Nanobody mutations against a Sporosarcina hemerythrin domain

The site on this hemerythrin domain-containing protein from Sporosarcina is a largely helical surface where aromatic and aliphatic side chains lie among lysines, an arginine and acidic groups. A binder has to cover the nonpolar parts without leaving the neighbouring charges buried and unpaired. All structures and binding effects here are computed and would need to be confirmed by experiment.

Target: MKSTYDDELPAIDVLKNEHNFLSKLMGSWHTAVLGFRSNRYSPAEGREVWQSLRRQIMEFIGPFRNHTEKEEEFLYPLLVKNAETERDLFAIKKVKEEHARILAGIEFLLQYSYEDINNMTLVELKAIAKDAGKLFDLMTAHFNKEETLLFPKVLNTLRSPEQQQLFNDVYTSII

Starting nanobody: QVQLQESGGGLVQPGGSLRLSCAASGTGAKLGFMGWYRQAPGKERELVASISHLDVLFYAESVEGRFTISRDNVKNTLYLQMNSLKPEDTAMYYCRDLLTGSWGQGTQVTVSS

Here is the predicted structure of the unmutated complex.
């Protein structure tokens, strides 16, 4: 008797729960970005909102890096080893490239210091907020891509001992 | 350290077009988060367009729909295509690395009325 996806994929449950946690961390991030887009803030208000956004991004990057490192170290190599098509290999390559792109974007935004933000005009704050909005969209699309294209292949292509090993590896560093 | 040099400014009639270039050079030069600023006589420098390392484009309301920012990462060159120019666009135009704060020397754009 074969088990259903939900009954036997605790590794995927860990990784999906991490996506949910990271998405919740991004929630107030998105609200701030929309406020800048709608011209809601005075210059002083915009700086204060951006300082709060900066702190939220700082809280996000560590858990995100830990999550992506687990995928790159443990999940992706098993998917590559068991890949059935060149299309599968290409999809894995693309999502791995997205990790680097998103991390670089977050690190770039975090190079603006507290004092840098306090010296920005409202127009400059809106410009970097638009960049943060793009990162939000990229991360959302990235999580969806993994959950629809890659995670199902754990059940479909990995052998049972590999699935168990994946769980042990990703469970060790729950974010 | 990145050095930035603008070119392409000049005198143009209202409704005309110009294309500005900003060449980046120096050890490890990369066009990460870049912007075009302008400074009209008696006014402060203002951001008119930017392009992020994610290719996110931003335009000030006064230039949206008329100006287009772009870059060529192979040539390490930032561009500003300026169409439908107005006398109000008359200014010294500067490129800037928005992370390091580095400025170019500027190129004058004059739109005669």
């Amino acid at each position: 008797m074969k088990s259903t996806y939900d009954d036997e994929l605790p590794a995927i449950d860990v990784l999906k729960n991490e996506h949910n946690f990271l998405s919740k961390l991004m929630g107030s991030w998105h609200t701030a970005v929309l406020g800048f887009r709608s011209n809601r803030y005075s210059p002083a208000e915009g700086r204060e909102v951006w300082q709060s956004l900066r702190r939220q991004i700082m809280e996000f990057i560590g858990p995100f890096r830990n999550h992506t490192e687990k995928e790159e170290e443990f999940l992706y190599p098993l998917l590559v080893k068991n890949a059935e098509t060149e299309r599968d290999l290409f999809a894995i390559k693309k999502v791995k490239e997205e990790h680097a792109r998103i991390l670089a974007g977050i690190e770039f935004l975090l190079q603006y210091s507290y004092e840098d933000i306090n010296n920005m005009t409202l127009v400059e704050l809106k410009a970097i907020a638009k960049d943060a909005g793009k990162l939000f969209d990229l991360m959302t699309a990235h999580f969806n891509k993994e959950e629809t294209l890659l995670f199902p292949k754990v059940l479909n292509t990995l052998r049972s001992p590999e699935q168990q090993q994946l769980f042990n590896d990703v469970y060790t560093s729950i974010i | 350290q990145v050095q930035l040099q603008e070119s392409g400014g000049g005198l143009v009639q209202p409704g005309g077009s110009l294309r500005l270039s900003c060449a980046a050079s120096g050890t490890g030069a990369k066009l990460g988060f870049m912007g075009w600023y302008r400074q009209a006589p008696g006014k402060e420098r203002e951001l008119v367009a930017s392009i992020s390392h994610l290719d996110v484009l931003f335009y000030a309301e006064s230039v949206e729909g008329r100006f287009t920012i772009s870059r060529d990462n192979v040539k390490n060159t930032l561009y500003l295509q300026m169409n439908s120019l107005k006398p109000e666009d008359t200014a010294m135009y500067y490129c800037r690395d928005l992370l390091t704060g580095s400025w170019g020397q500027g190129t004058q754009v004059t739109v005669s009325s």

Numbering is sequential along each chain and follows no antibody scheme. Mutations are always in the nanobody, and each mutant is made from and compared with the baseline, the best design so far.

Mutant 1. G32V changes a CDR1 glycine with no stable target contact, and L98V shortens a CDR3 leucine that has a backbone hydrogen bond with target Y112. The mutant is predicted to be a compromised binder. V32 meets target F108 and V98 rests on Y112, but the hydrogen bond is gone. Branching close to the backbone may strain either loop.

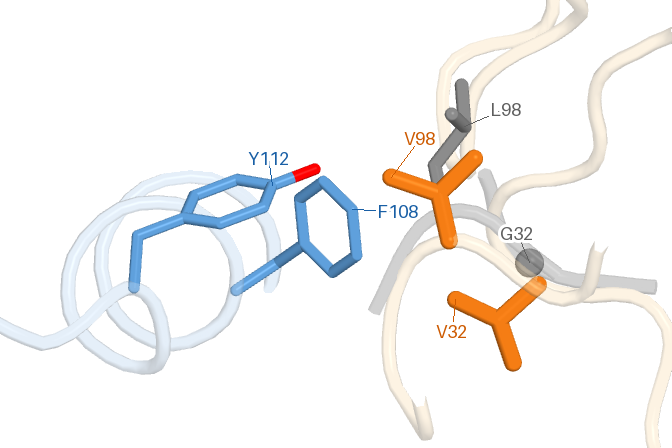
L98V and G32V near target F108 and Y112, with old side chains gray, new ones orange and target residues blue. These views use one predicted model apiece and draw its polar contacts as dashes; the discussion ignores those that don't recur across predictions.

Mutant 2. S52N and L57F both lie in CDR2, where S52 hydrogen-bonds to target D131 and L57 has a backbone hydrogen bond with target K130. Adding them should make binding much weaker. No reliable bound arrangement emerges, so the cause is uncertain, although asparagine may be too large for the serine's place against D131.

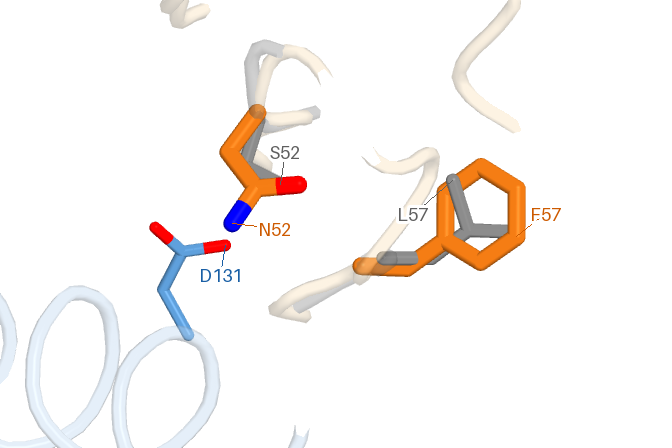
S52N and L57F overlaid on the baseline pose, with target D131.

Mutant 3. F33E replaces a ring lying against target F108, I128 and D131, while F58Y adds a hydroxyl to the CDR2 ring covering target V123, K126, A127 and K130. Together they confer greatly diminished predicted binding. The complex cannot be modelled with confidence. A carboxylate beside D131 would plausibly be repelled, and the hydroxyl may carry its own cost.

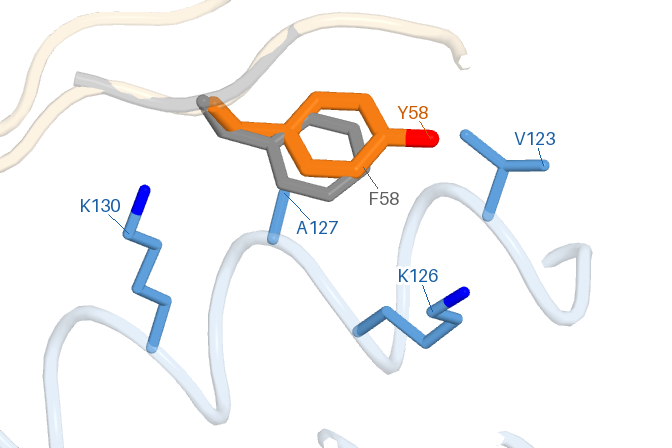
F58Y overlaid on the baseline pose, with target V123, K126, A127 and K130.

Mutant 4. S50T alters a CDR2 serine that grazes target A127, and L57E puts an acid at the position bonded through the backbone to target K130. The computed effect is favorable, and both mutations enter the baseline. The contacts stay the same and do not explain the gain. Glutamate may complement the nearby target lysines, though no salt bridge appears.

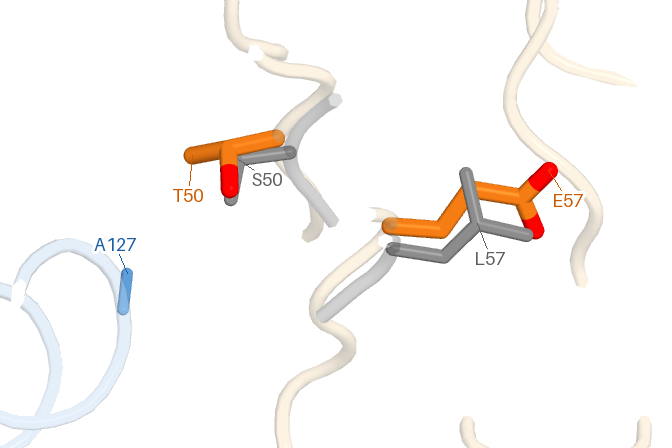
L57E and S50T, with target A127.

Mutant 5. F33L removes the ring now touching target I128 and D131, and E57D shortens the acid beside target K130. Predicted affinity weakens. D57 keeps the backbone hydrogen bond and adds a salt bridge to K130, while L33 only brushes target Y112 and I128. Poorer packing at position 33 may outweigh the new ion pair.

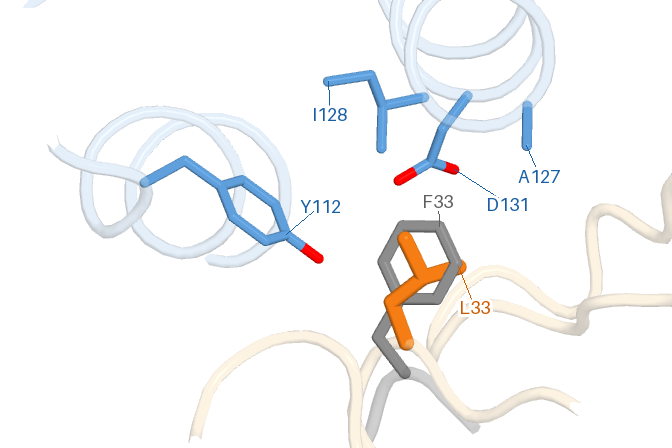
F33L, with target Y112, A127, I128 and D131.

Mutant 6. E57L restores leucine at the position hydrogen-bonded to target K130, and F58D replaces the ring spanning target V123, K126, A127 and K130. Modelled affinity decreases sharply. D58 forms a salt bridge with K130 but leaves the rest of the patch uncovered, and L57 loses steady contact. Nanobody Y37 and L47 no longer pack against target E124, nor V56 against K130. An ion pair seems a poor substitute for broad nonpolar contact.

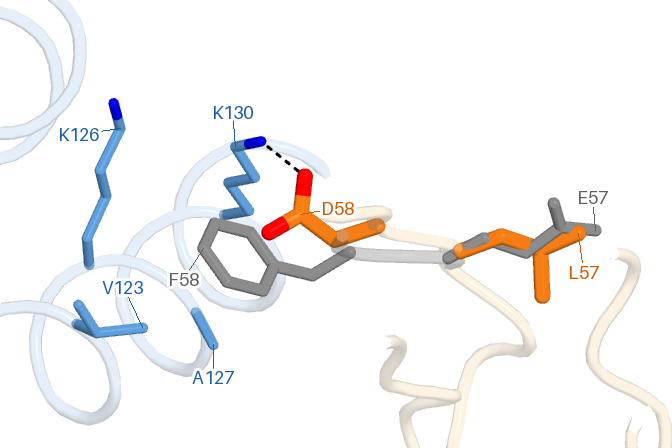
F58D and E57L, with target V123, K126, A127 and K130.

Mutant 7. V56E charges a valine that sits against target K130, D131 and K134, and F58N puts an amide in place of the ring over target V123 and A127. The mutant is expected to be a severely compromised binder. Its placement on the target is uncertain. Both mutations remove nonpolar surface, and E56 could meet repulsion from D131 despite the flanking lysines.

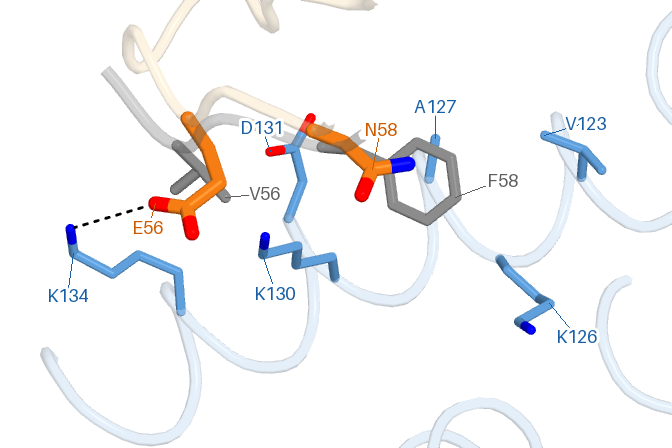
F58N and V56E, with target V123, K126, A127, K130, D131 and K134.

Mutant 8. G32N enlarges a glycine now lightly touching target F108, and L54K charges a CDR2 leucine nestled among target R101, L135 and L138. These mutations should make binding far weaker. No dependable pose is found. Lysine probably suits neither the two leucines nor the positive R101, and losing the flexible glycine may also matter.

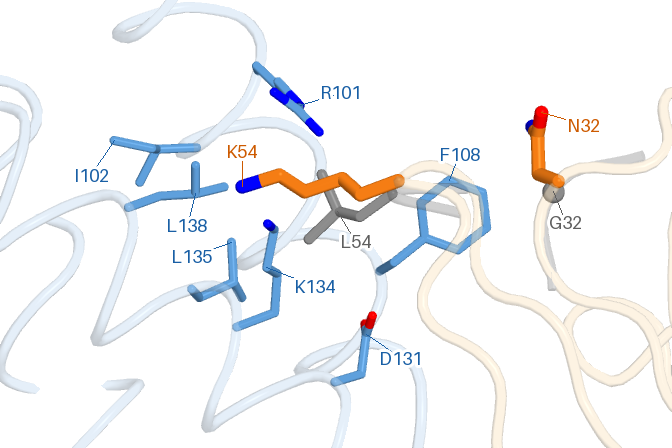
L54K and G32N overlaid on the baseline pose, with target R101, I102, F108, D131, K134, L135 and L138.

Mutant 9. K30L changes a CDR1 lysine that makes no lasting target contact, and H53Y enlarges a CDR2 ring lying on target G105 and F108. The pair confers improved predicted binding and is carried forward. Y53 keeps both contacts and reaches target A104, while L30 stays off the interface. The small alanine and glycine probably leave room for a larger ring to lie on the helix, although an indirect contribution from K30L cannot be excluded.

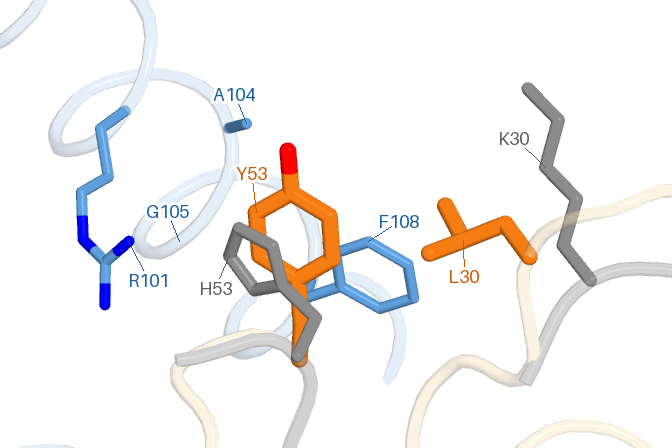
H53Y and K30L, with target R101, A104, G105 and F108.

Mutant 10. F33I replaces the ring against target I128 and D131, and F58Y hydroxylates the ring over target V123, K126, A127 and K130. The computed effect is strongly detrimental. I33 touches target F108, Y112 and I128, but Y58 loses K126, and nanobody Y37 stops packing on target E124. The hydroxyl may shift this edge of the interface, or position 33 may need an aromatic ring.

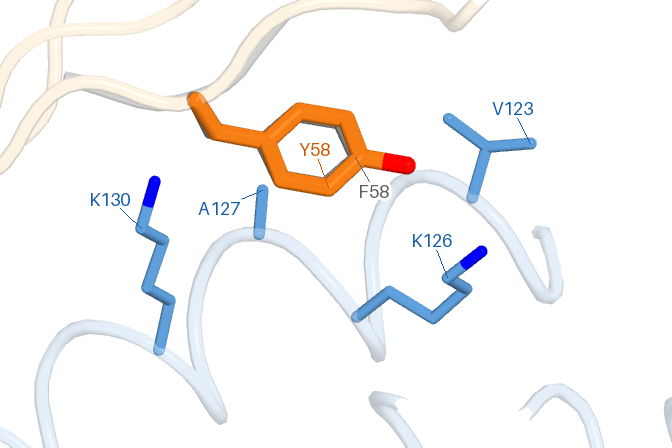
F58Y, with target V123, K126, A127 and K130.

Mutant 11. T50S reverts the threonine that skims target A127, and F58N again removes the ring covering target V123, K126, A127 and K130. Predicted affinity weakens greatly. S50 retains the light contact. N58 hydrogen-bonds to K130 but gives up V123 and K126, and the backbone bond between nanobody E57 and K130 disappears. With little visible change at position 50, the missing ring is the likelier cause.

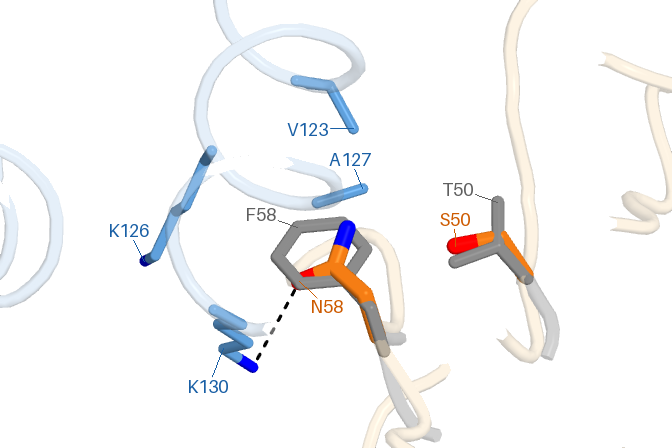
F58N and T50S, with target V123, K126, A127 and K130.

Mutant 12. F33Y adds a hydroxyl to the ring contacting target I128 and D131, and L99V shortens a CDR3 leucine lying against target F108 and Y112. Modelled affinity increases, and this mutant becomes the baseline. Y33 now rests on Y112 instead, and V99 touches F108 and target Q111. Nanobody L98 gains packing on Y112, and L54 on target G105. The smaller valine may let the tyrosine and CDR3 settle around Y112, so the benefit could depend on both mutations.

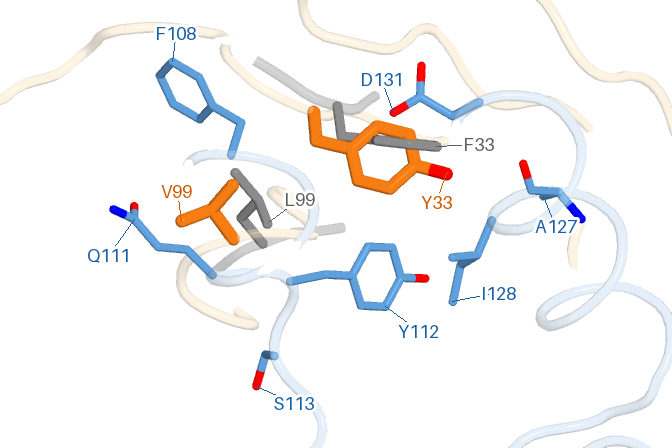
F33Y and L99V, with target F108, Q111, Y112, S113, A127, I128 and D131.

Mutant 13. L30Y alters a position without persistent target contact, and L98I reshapes a leucine that lies on target Y112 and shares a backbone-to-backbone hydrogen bond with target S113. The mutant is predicted to be a badly compromised binder. Its bound position is unresolved. Isoleucine, like the valine of mutant 1, branches at the beta carbon and may disturb the backbone pairing, though Y30 could also be responsible.

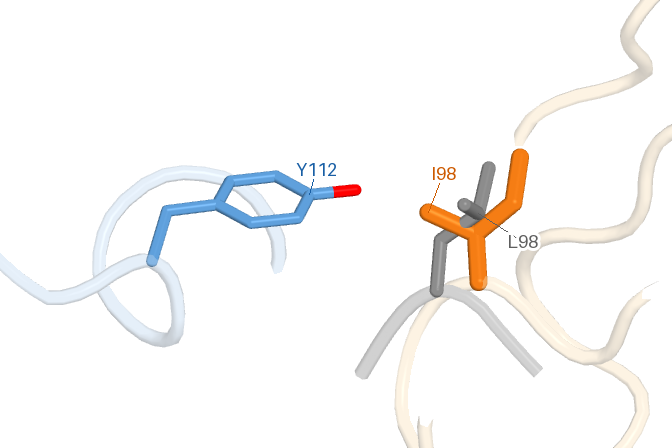
L98I, with target Y112.

Mutant 14. L54F enlarges a leucine that contacts target R101, G105, K134, L135 and L138 and has a backbone hydrogen bond with R101. It is paired with F58Y, over target V123, K126, A127 and K130. Binding should become much weaker. Both rings keep the same packing partners, but the R101 bond is lost, as are the contact of nanobody V56 with target D131 and the salt bridge from nanobody R96 to target E124. Extra bulk at either position may push the nanobody out of register.

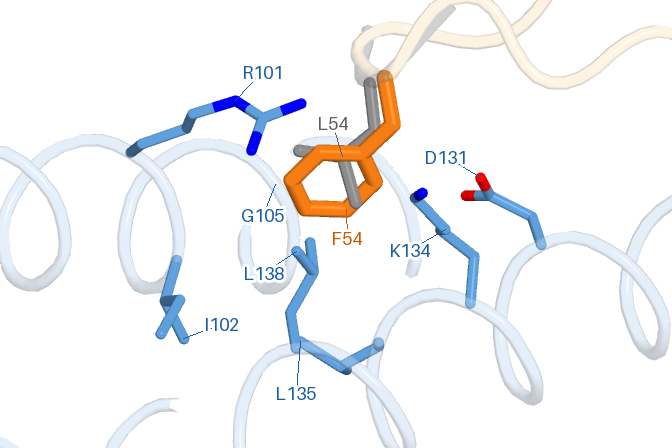
L54F, with target R101, I102, G105, D131, K134, L135 and L138.

Mutant 15. F58L swaps the ring on target V123, K126, A127 and K130 for an aliphatic chain, and V99I extends the valine touching target F108 and Q111. These confer greatly diminished predicted binding. No convincing complex is obtained. Hydrophobicity alone may not replace a flat ring at position 58, and isoleucine may crowd position 99.

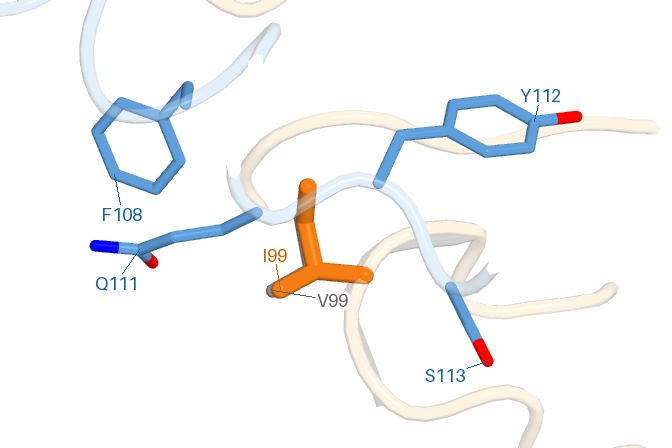
V99I overlaid on the baseline pose, with target F108, Q111, Y112 and S113.

The best design overall is mutant 12, which carries K30L, F33Y, S50T, H53Y, L57E and L99V. It is predicted to bind far better than the starting nanobody, and its interface is modelled with confidence.

Final nanobody: QVQLQESGGGLVQPGGSLRLSCAASGTGALLGYMGWYRQAPGKERELVATISYLDVEFYAESVEGRFTISRDNVKNTLYLQMNSLKPEDTAMYYCRDLVTGSWGQGTQVTVSS

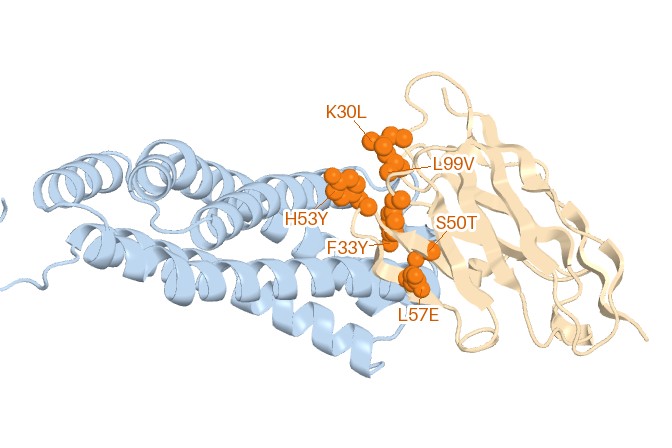
The final complex, with the target pale blue, the nanobody pale orange and the side chains that differ from the start as orange spheres.

The predictions favor closely fitted nonpolar side chains in CDR2: F58 over target V123, K126, A127 and K130, V56 against target K130 and K134, L54 against target L135 and L138, and Y53 over target A104, G105 and F108. Around target F108 and Y112 they favor an aromatic ring at nanobody position 33, leucine at 98 and a compact valine at 99. Polar support comes from nanobody S52 to target D131, from Y37 and R96 to target E124, and from backbone hydrogen bonds at nanobody positions 54, 57 and 98, with glutamate accepted at 57.

Because mutations come in pairs, each preference is an inference. The clearest is to keep F58, since every mutant that replaces it, even with tyrosine, has far poorer predicted binding. The predictions also disfavor charge at nanobody positions 33, 54 and 56, added bulk at 32, 52 and 54, beta branching at 98, and giving up packing for a new bond to target K130.